# Fitting a helical minibinder to a polyhydroxyalkanoic acid system protein

A site rich in hydrophobic side chains poses a chemical problem: a binder must cover the greasy surface while accommodating the polar groups scattered around it. The site here, formed by helices, strands and loops, belonged to a polyhydroxyalkanoic acid system protein from Hyphomicrobiales. Every structure and every conclusion about binding below came from computational prediction rather than measurement.

Target sequence: MAETVTVNVPNKHTKLEARRRIEDGFGTVQEQIAGKGVQVDQMWSGDRLDFKAGAMGQNITGHLIVRDDDIHIEVDLPWILAKLSGGIKEKLTKGTQLLLDKK

Starting binder, 85 residues: NEEEMEEELKGYSLEEQEAILPVRVAPNLLNVVIDMVGVIIAYVFSPDGNAGSPEVQKELKKLRKDLKFLQMVERILKRVKKKLQ

The predicted pose of the binder on its target:
Amino acid sequence: MAETVTVNVPNKHTKLEARRRIEDGFGTVQEQIAGKGVQVDQMWSGDRLDFKAGAMGQNITGHLIVRDDDIHIEVDLPWILAKLSGGIKEKLTKGTQLLLDKK
Amino acid sequence: NEEEMEEELKGYSLEEQEAILPVRVAPNLLNVVIDMVGVIIAYVFSPDGNAGSPEVQKELKKLRKDLKFLQMVERILKRVKKKLQ
Repeated sequence: MAETVTVNVPNKHTKLEARRRIEDGFGTVQEQIAGKGVQVDQMWSGDRLDFKAGAMGQNITGHLIVRDDDIHIEVDLPWILAKLSGGIKEKLTKGTQLLLDKK
Repeated sequence: NEEEMEEELKGYSLEEQEAILPVRVAPNLLNVVIDMVGVIIAYVFSPDGNAGSPEVQKELKKLRKDLKFLQMVERILKRVKKKLQ
């Protein structure tokens, strides 16, 4: 049984604008990882974006769902990394909260 | 840091090093994914929603740092594989 780390981020944009921003963000990530041994694939299915990051035979998957009030984000943890889930969830939560508090 | 990793690995045979290095990358690849998610959130949250915003640049710095670690591990693995040939 795999573990997931879940974060919900408030969404104050239309779904269309949130999707546009998400796509722009992935584009910037693609520019940063180019030629650096990391592959990121993404695919939209309606309001859901599935992503997969790969390096050196390891893969991390996840998805996000654009909702009216929030963006729901899940990162799937391989079994071997499952005990790190609490620390990783805390990092994502603190990072999100810091962005929220500035505006 | 590359030297520290190579020193740690010297306690293992070359075959063991080849098997260990991909496993050692998994936590750092997860950090890259976390950084990627942070970039996405910053794009959604920042007023301008573009790469120039301070929020996005802060997350990109984290991403670049974690990518350097992956590149270091990749260099080490390539050297190990070459020695095994």

The binder laid its second helix along the site, with its third helix alongside. Each candidate carried three swaps, always in the binder, and was compared with the incumbent, the best design up to that point.

## P22I, A26Q and I41L

In helix 2, P22 made a backbone hydrogen bond to target Q58, A26 rested against that same glutamine, and I41 touched target V9, I73 and L99. No effect on affinity was expected from these swaps, so the starting design stayed.

Binder Q26 hydrogen-bonded to target Q58 and reached P78 and L81, while binder L41 lost target L99. Gains and losses may have cancelled.

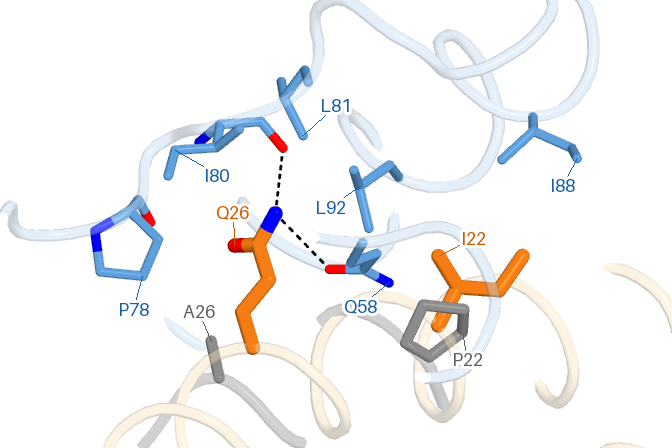
A26Q and P22I near target Q58, P78 and L81, with the old binder laid onto the new pose, old side chains gray, new ones orange and target residues blue. Each close-up shows one of several predicted models, with close polar atoms joined by dashes; the discussion ignores those that don't recur across predictions.

## P22L, R24S and A51D

Binder P22 had its backbone bond to target Q58, R24 had no stable partner, and A51, in a loop, grazed target T28. Benchmarked against the incumbent, this candidate ranked higher for predicted binding and replaced it.

None of the new residues held a steady contact, although binder L70 and E74 now met target M56. Removing a proline may have relaxed helix 2, but the contacts did not explain the gain.

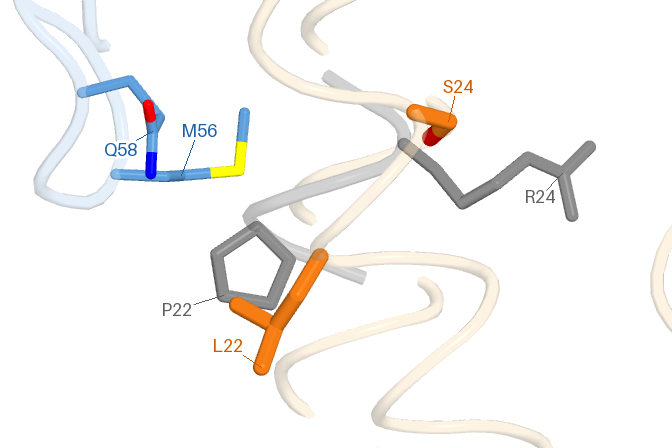
P22L and R24S, with target M56 and Q58.

## L30F, F45Y and R64L

Binder L30 touched target I60 and L77, F45 lay on target V9 and P10, and R64 in helix 3 hydrogen-bonded to target Q32. The predicted consequence was greatly weakened binding.

The pose shifted. Binder F30 kept only target I60, and binder L60, L63, L64 and L67 all lost target Q32. A bulky ring at 30 or the missing hydrogen bond at 64 could have displaced the helices.

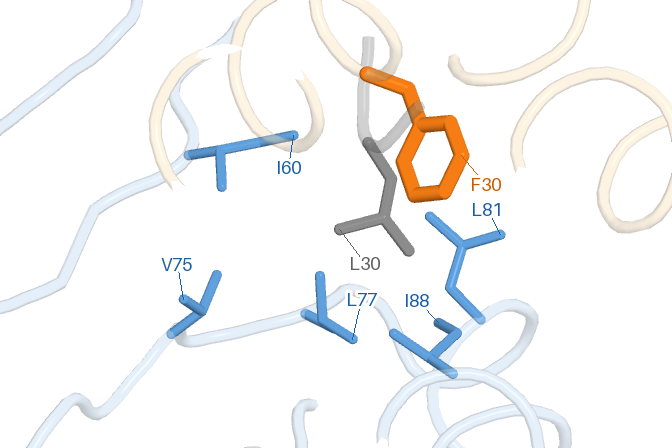
L30F among target I60, V75, L77 and L81.

## M36R, Y43R and R64D

Binder M36 sat among target F26, V29, V40 and F51. Y43 lay along target R21, D24, G25 and T28, hydrogen-bonding to T28, and binder R64 held target Q32. With these swaps, the modelled binder ranked far below the incumbent.

No reliable binding arrangement emerged. Placing charge in a hydrophobic pocket was a plausible cause, but three contact points had changed together.

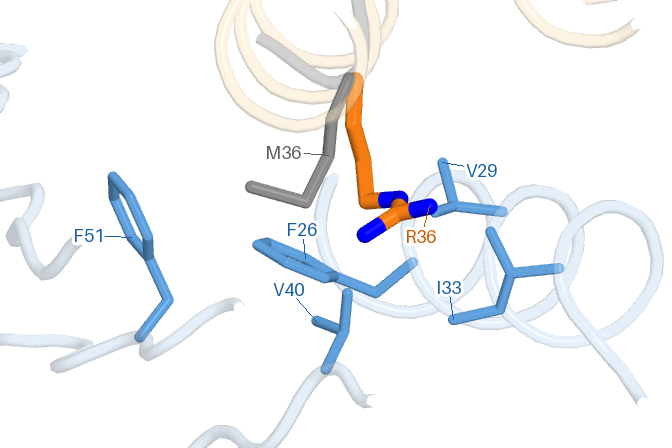
M36R laid onto the earlier design's pose, near target F26, V29, V40 and F51.

## V23Y, M36R and L77M

Binder V23 brushed target I80, M36 occupied its pocket, and L77 in helix 3 skimmed target M56. Had these swaps been adopted, the target was predicted to be held more weakly.

Binder Y23 gained target I80, L84 and L92. Binder R36 hydrogen-bonded to target Q42 and the K52 backbone but lost F51. Those bonds probably failed to repay the cost of stripping water from a charged group.

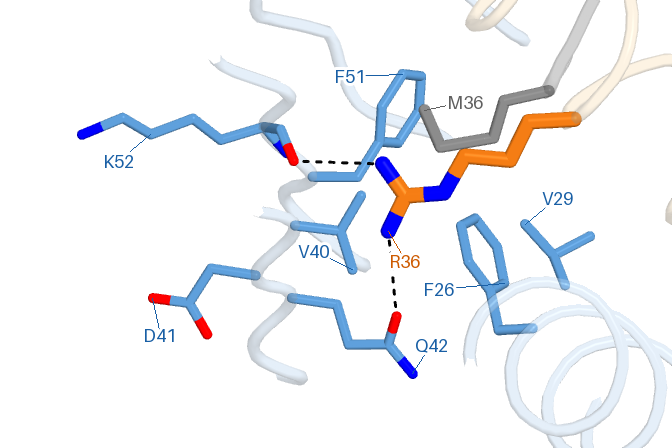
M36R with target F26, V40, Q42, F51 and K52.

## K62I, Q71E and E74R

In helix 3, K62 had no regular partner, Q71 touched target K36, and E74 touched target M56. The candidate's modelled engagement with the target remained steady, and the incumbent stayed.

Binder R74 added target G37, while binder E71 only grazed target K36 despite their opposite charges. This edge of the interface seemed fairly indifferent to charge.

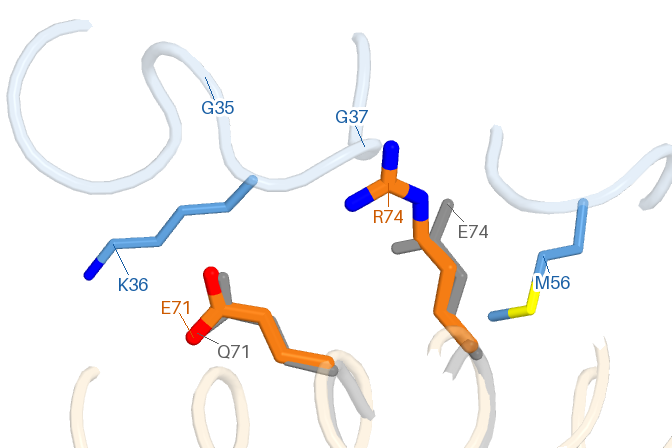
E74R and Q71E beside target K36, G37 and M56.

## P27A, I41L and E74F

Binder P27 in helix 2 made no lasting contact, I41 touched target V9 and I73, and E74 lay on target M56. The expected effect on affinity was beneficial, and this candidate became the incumbent.

Binder F74 spread over target G37, V38, A55 and M56. L41 kept its predecessor's partners, and A27 brushed target L81 and T96. Broader hydrophobic cover or alanine's better helix-forming tendency could have helped, though neither was tested alone.

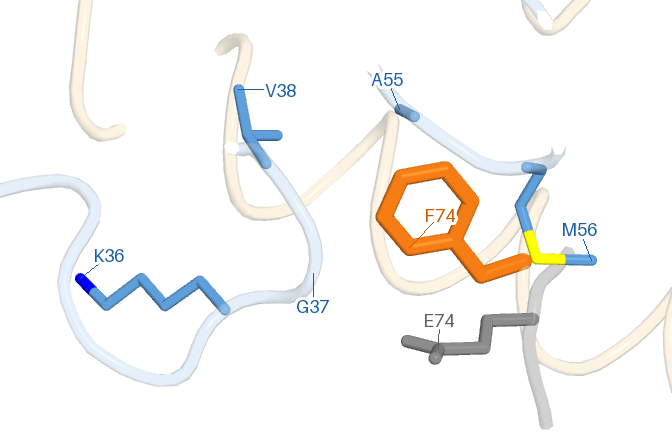
E74F against target G37, V38, A55 and M56.

## A26Q, D48G and F69Q

Binder A26 touched target Q58 and P78, loop residue D48 grazed target R21, and F69 in helix 3 covered target L99 and L100. Against the incumbent, this candidate ranked about equally for predicted binding and was not kept.

Binder Q26 again hydrogen-bonded to target Q58, and binder Q69 traded the leucines for target K103. An exposed hydrogen bond competes with water, which may explain the lack of gain.

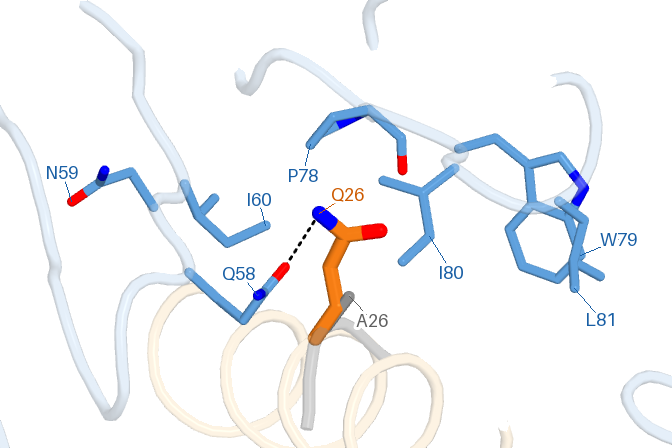
A26Q near target Q58 and P78.

## A27P, L29N and F69L

Binder A27 skimmed target L81 and T96, and F69 covered target L99 and L100. In helix 2, L29 nestled against target A53, G54, A55, Q58 and I60. The computed consequence was severely weakened binding.

The model found no trustworthy pose. Earlier designs had docked with proline at 27, and position 69 had tolerated glutamine, so suspicion fell on the small, polar asparagine at 29.

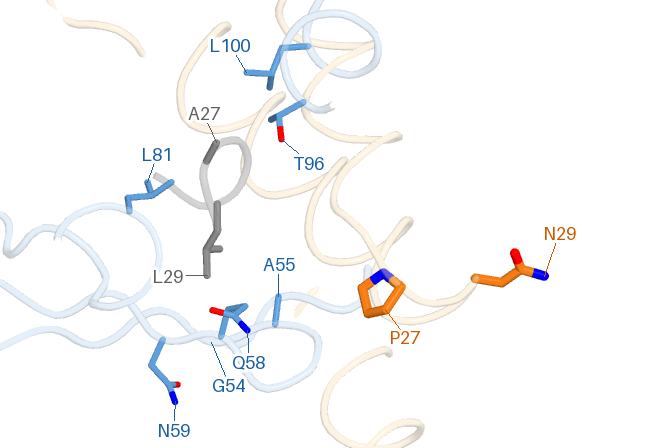
L29N and A27P laid onto the earlier design's pose, near target G54, A55, Q58 and L81.

## A26G, Y43L and L67M

Binder A26 touched target Q58 and P78, Y43 lined the target helix from R21 to T28, and L67 met target Q32 and I33. With these swaps, the binder likely ranked below the incumbent in the model.

Binder L43 kept only the backbone bond to target R21. G26 made glancing contacts, M67 shifted toward target K36 and V38, and binder M36 lost target F26 and F51. Losing tyrosine's ring and hydroxyl plausibly hurt, as might a flexible glycine within helix 2.

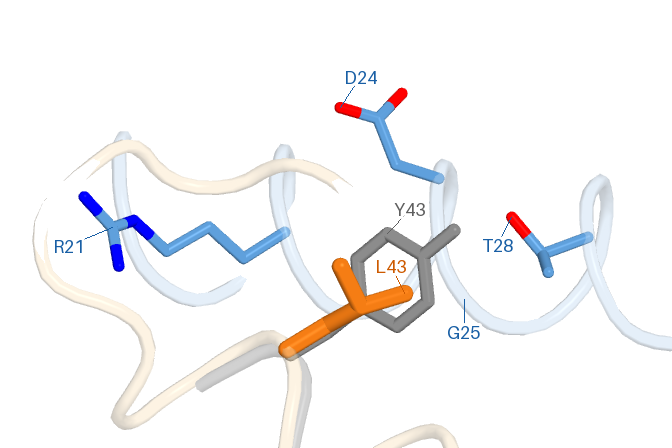
Y43L beside target R21, D24, G25 and T28.

## F45N, F69K and F74E

Three binder phenylalanines changed: F45 on target V9 and P10, F69 on target L99 and L100, and F74 on the target patch around M56. Were these swaps adopted, the predicted hold would be about equally tight, so the incumbent remained.

Binder N45 and K69 made only light contact, while E74 retained target G37 and M56. The rings appeared dispensable, which cast doubt on E74F as the source of the earlier gain.

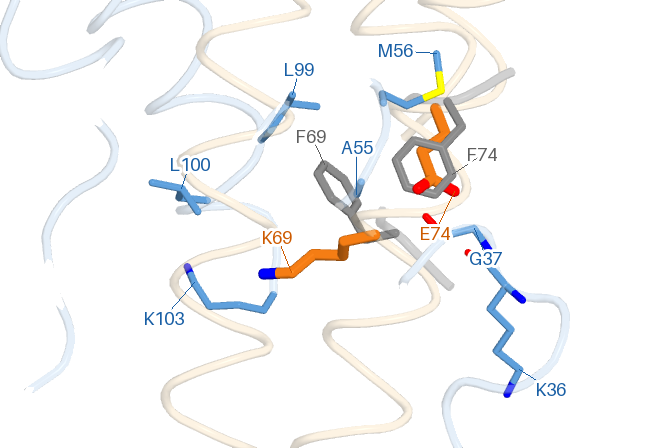
F74E and F69K with target G37, M56, L99 and L100.

## I20L, R64Q and D66N

Binder I20 touched target G95, R64 hydrogen-bonded to target Q32, and D66 had no steady partner. Predicted engagement stayed level, leaving the incumbent in place.

Binder L20 grazed target T96 and L99, and binder Q64 preserved the bond to target Q32. Position 64 apparently could do without its charge when a hydrogen-bonding group remained.

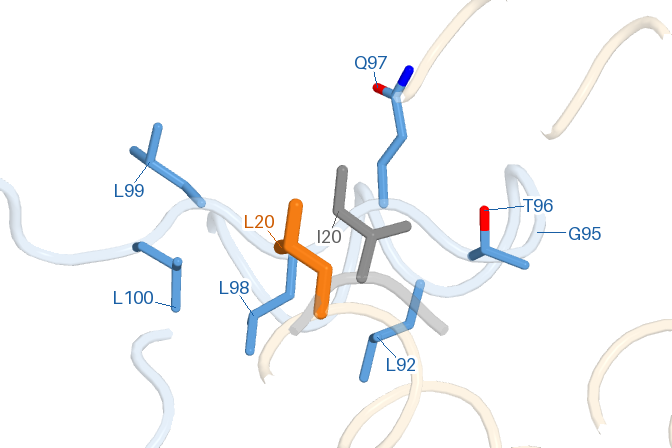
I20L near target G95, T96 and L99.

## P47G, K65F and F69S

Binder P47, in a loop, brushed target R21, K65 lacked a stable contact, and F69 lay on target L99 and L100. No effect on affinity was expected, and nothing was carried forward.

Binder G47 still brushed target R21, while neither F65 nor S69 engaged the target. The leucine patch seemed to contribute little through position 69.

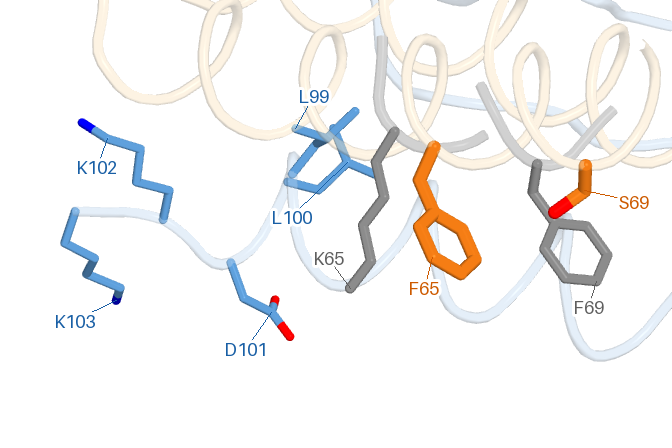
F69S and K65F, with target L99, L100 and K103.

## N31M, M36K and D66Y

Binder N31 and D66 had no settled partners, whereas M36 filled the pocket of target F26, V29, V40 and F51. Benchmarked against the incumbent, this candidate ranked far lower for predicted binding.

Binder M31 and Y66 found no partners either, and K36 lost target V40 and F51. As with arginine, a positive charge in this greasy pocket was the likeliest cause.

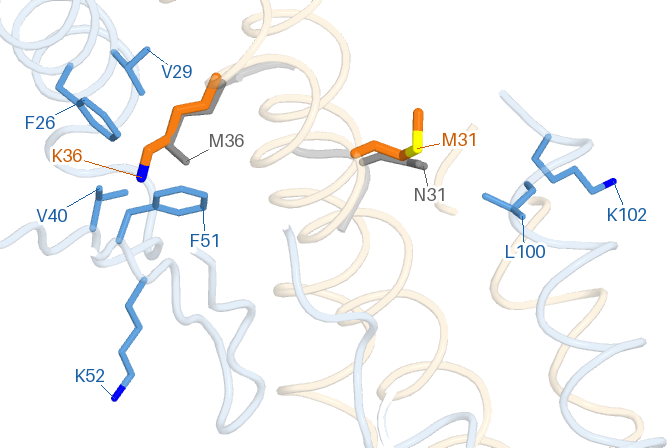
M36K and N31M, with target F26, V29, V40 and F51.

## V23N, L29R and L60Y

Binder V23 touched target I80 and T96, L29 lay against target A53 to A55, Q58 and I60, and L60 met target T28 and Q32. The modelled consequence was much weaker binding.

Binder R29 hydrogen-bonded to target Q58 but abandoned A53, G54 and A55. Binder Y60 added a bond to target Q32, and N23 only grazed target L84. The new polar bonds apparently could not replace the lost hydrophobic fit.

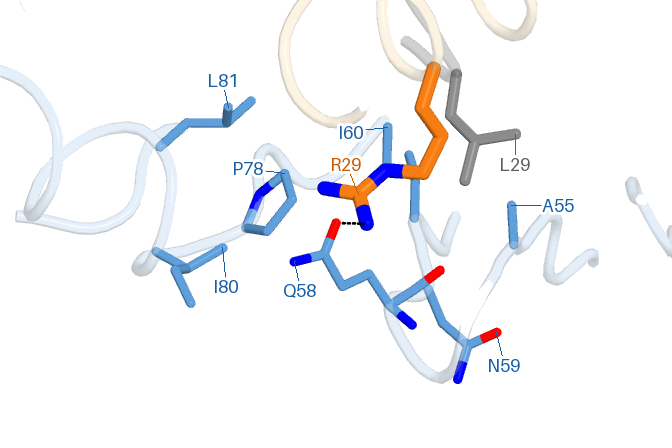
L29R near target A55, Q58 and I60.

## S24F, F69Q and F74M

Binder S24 skimmed target T96 and L99, F69 covered target L99 and L100, and F74 covered target G37, V38, A55 and M56. The predictions placed this candidate alongside the incumbent, which stayed.

Binder F24 made only slight contact, Q69 made none consistently, and M74 kept target G37 and M56. These positions again behaved like a tolerant rim.

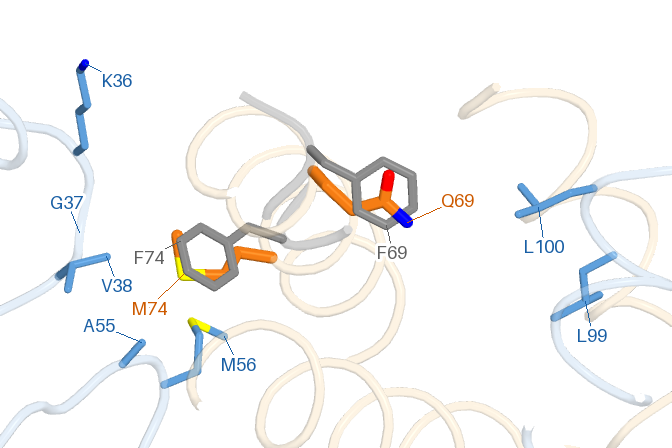
F74M and F69Q with target G37, M56, L99 and L100.

## L22I, N28A and V37I

In helix 2, L22 grazed target M56, Q58 and I80, N28 grazed target L100, and V37 touched target I73. With these swaps, the target was expected to be held about as tightly, and they were set aside.

Binder I22 remained marginal, A28 lost contact, and I37 still met target I73. The extra carbon at 37 seemed to fit without reaching anything new.

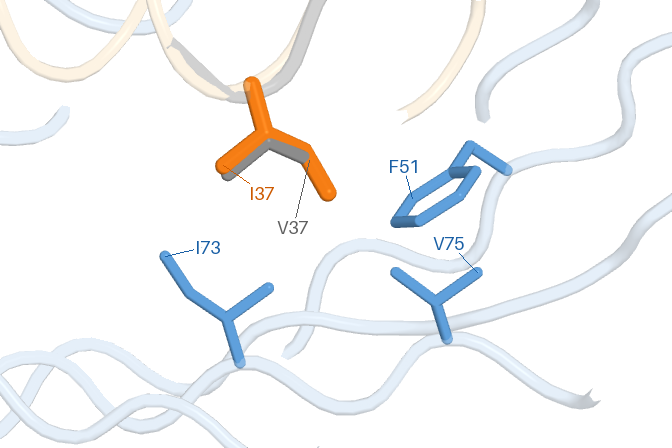
V37I near target F51, I73 and V75.

## V44R, L67F and F74L

Binder V44, late in helix 2, touched target I71 and made backbone hydrogen bonds to target H13 and R21. Binder L67 met target Q32 and I33, and F74 covered the target's M56 patch. Predicted engagement faded.

Binder R44 kept those bonds and added one to the target P10 backbone, but exchanged target I71 for V9. F67 shifted toward target K36 and V38, and L74 retained target A55 and M56. Since position 74 had been tolerant, charge at 44 or bulk at 67 was the likelier cause.

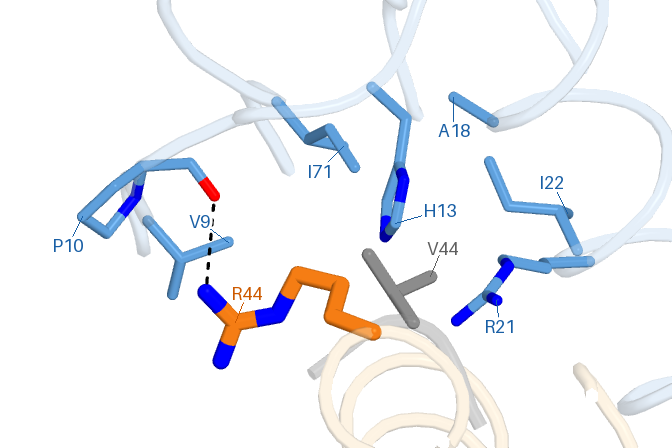
V44R with target V9, P10, H13, R21 and I71.

## What this target wants from a binder

The best design carried P22L, R24S, A51D, P27A, I41L and E74F. It ranked above the start for predicted binding, with a confidently modelled interface.

Final binder: NEEEMEEELKGYSLEEQEAILLVSVAANLLNVVIDMVGVILAYVFSPDGNDGSPEVQKELKKLRKDLKFLQMVFRILKRVKKKLQ

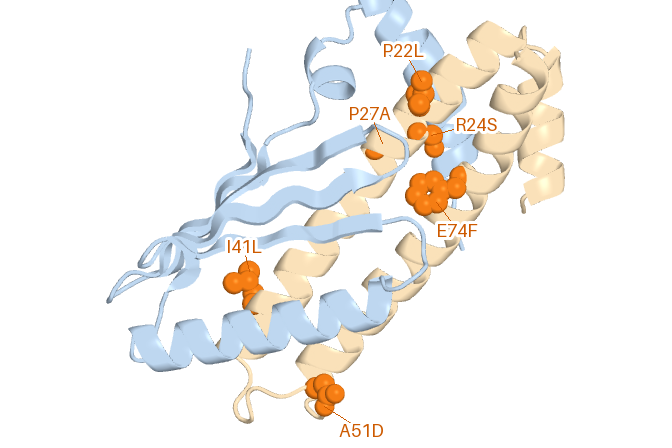
The final complex, with the target pale blue, the binder pale orange and side chains that differ from the start as orange spheres.

The predictions favored a hydrophobic face on binder helix 2, especially L29 against target A53 to A55 and I60, and M36 among target F26, V29, V40 and F51. Aliphatic binder residues at 30, 33, 37, 40, 41 and 44 completed that face, although 33 and 40 were never varied. The predictions also favored keeping binder Y43 along the target helix at T28, and arginine or glutamine at binder 64 to hydrogen-bond with target Q32.

Binder positions 45, 69 and 74 accepted varied chemistry. Both improvements removed a proline from helix 2, suggesting a preference for a regular helix, though no swap was tested alone. Above all, the predictions argued against charged or polar side chains at binder 29 and 36, and more tentatively 44, even when these made new hydrogen bonds.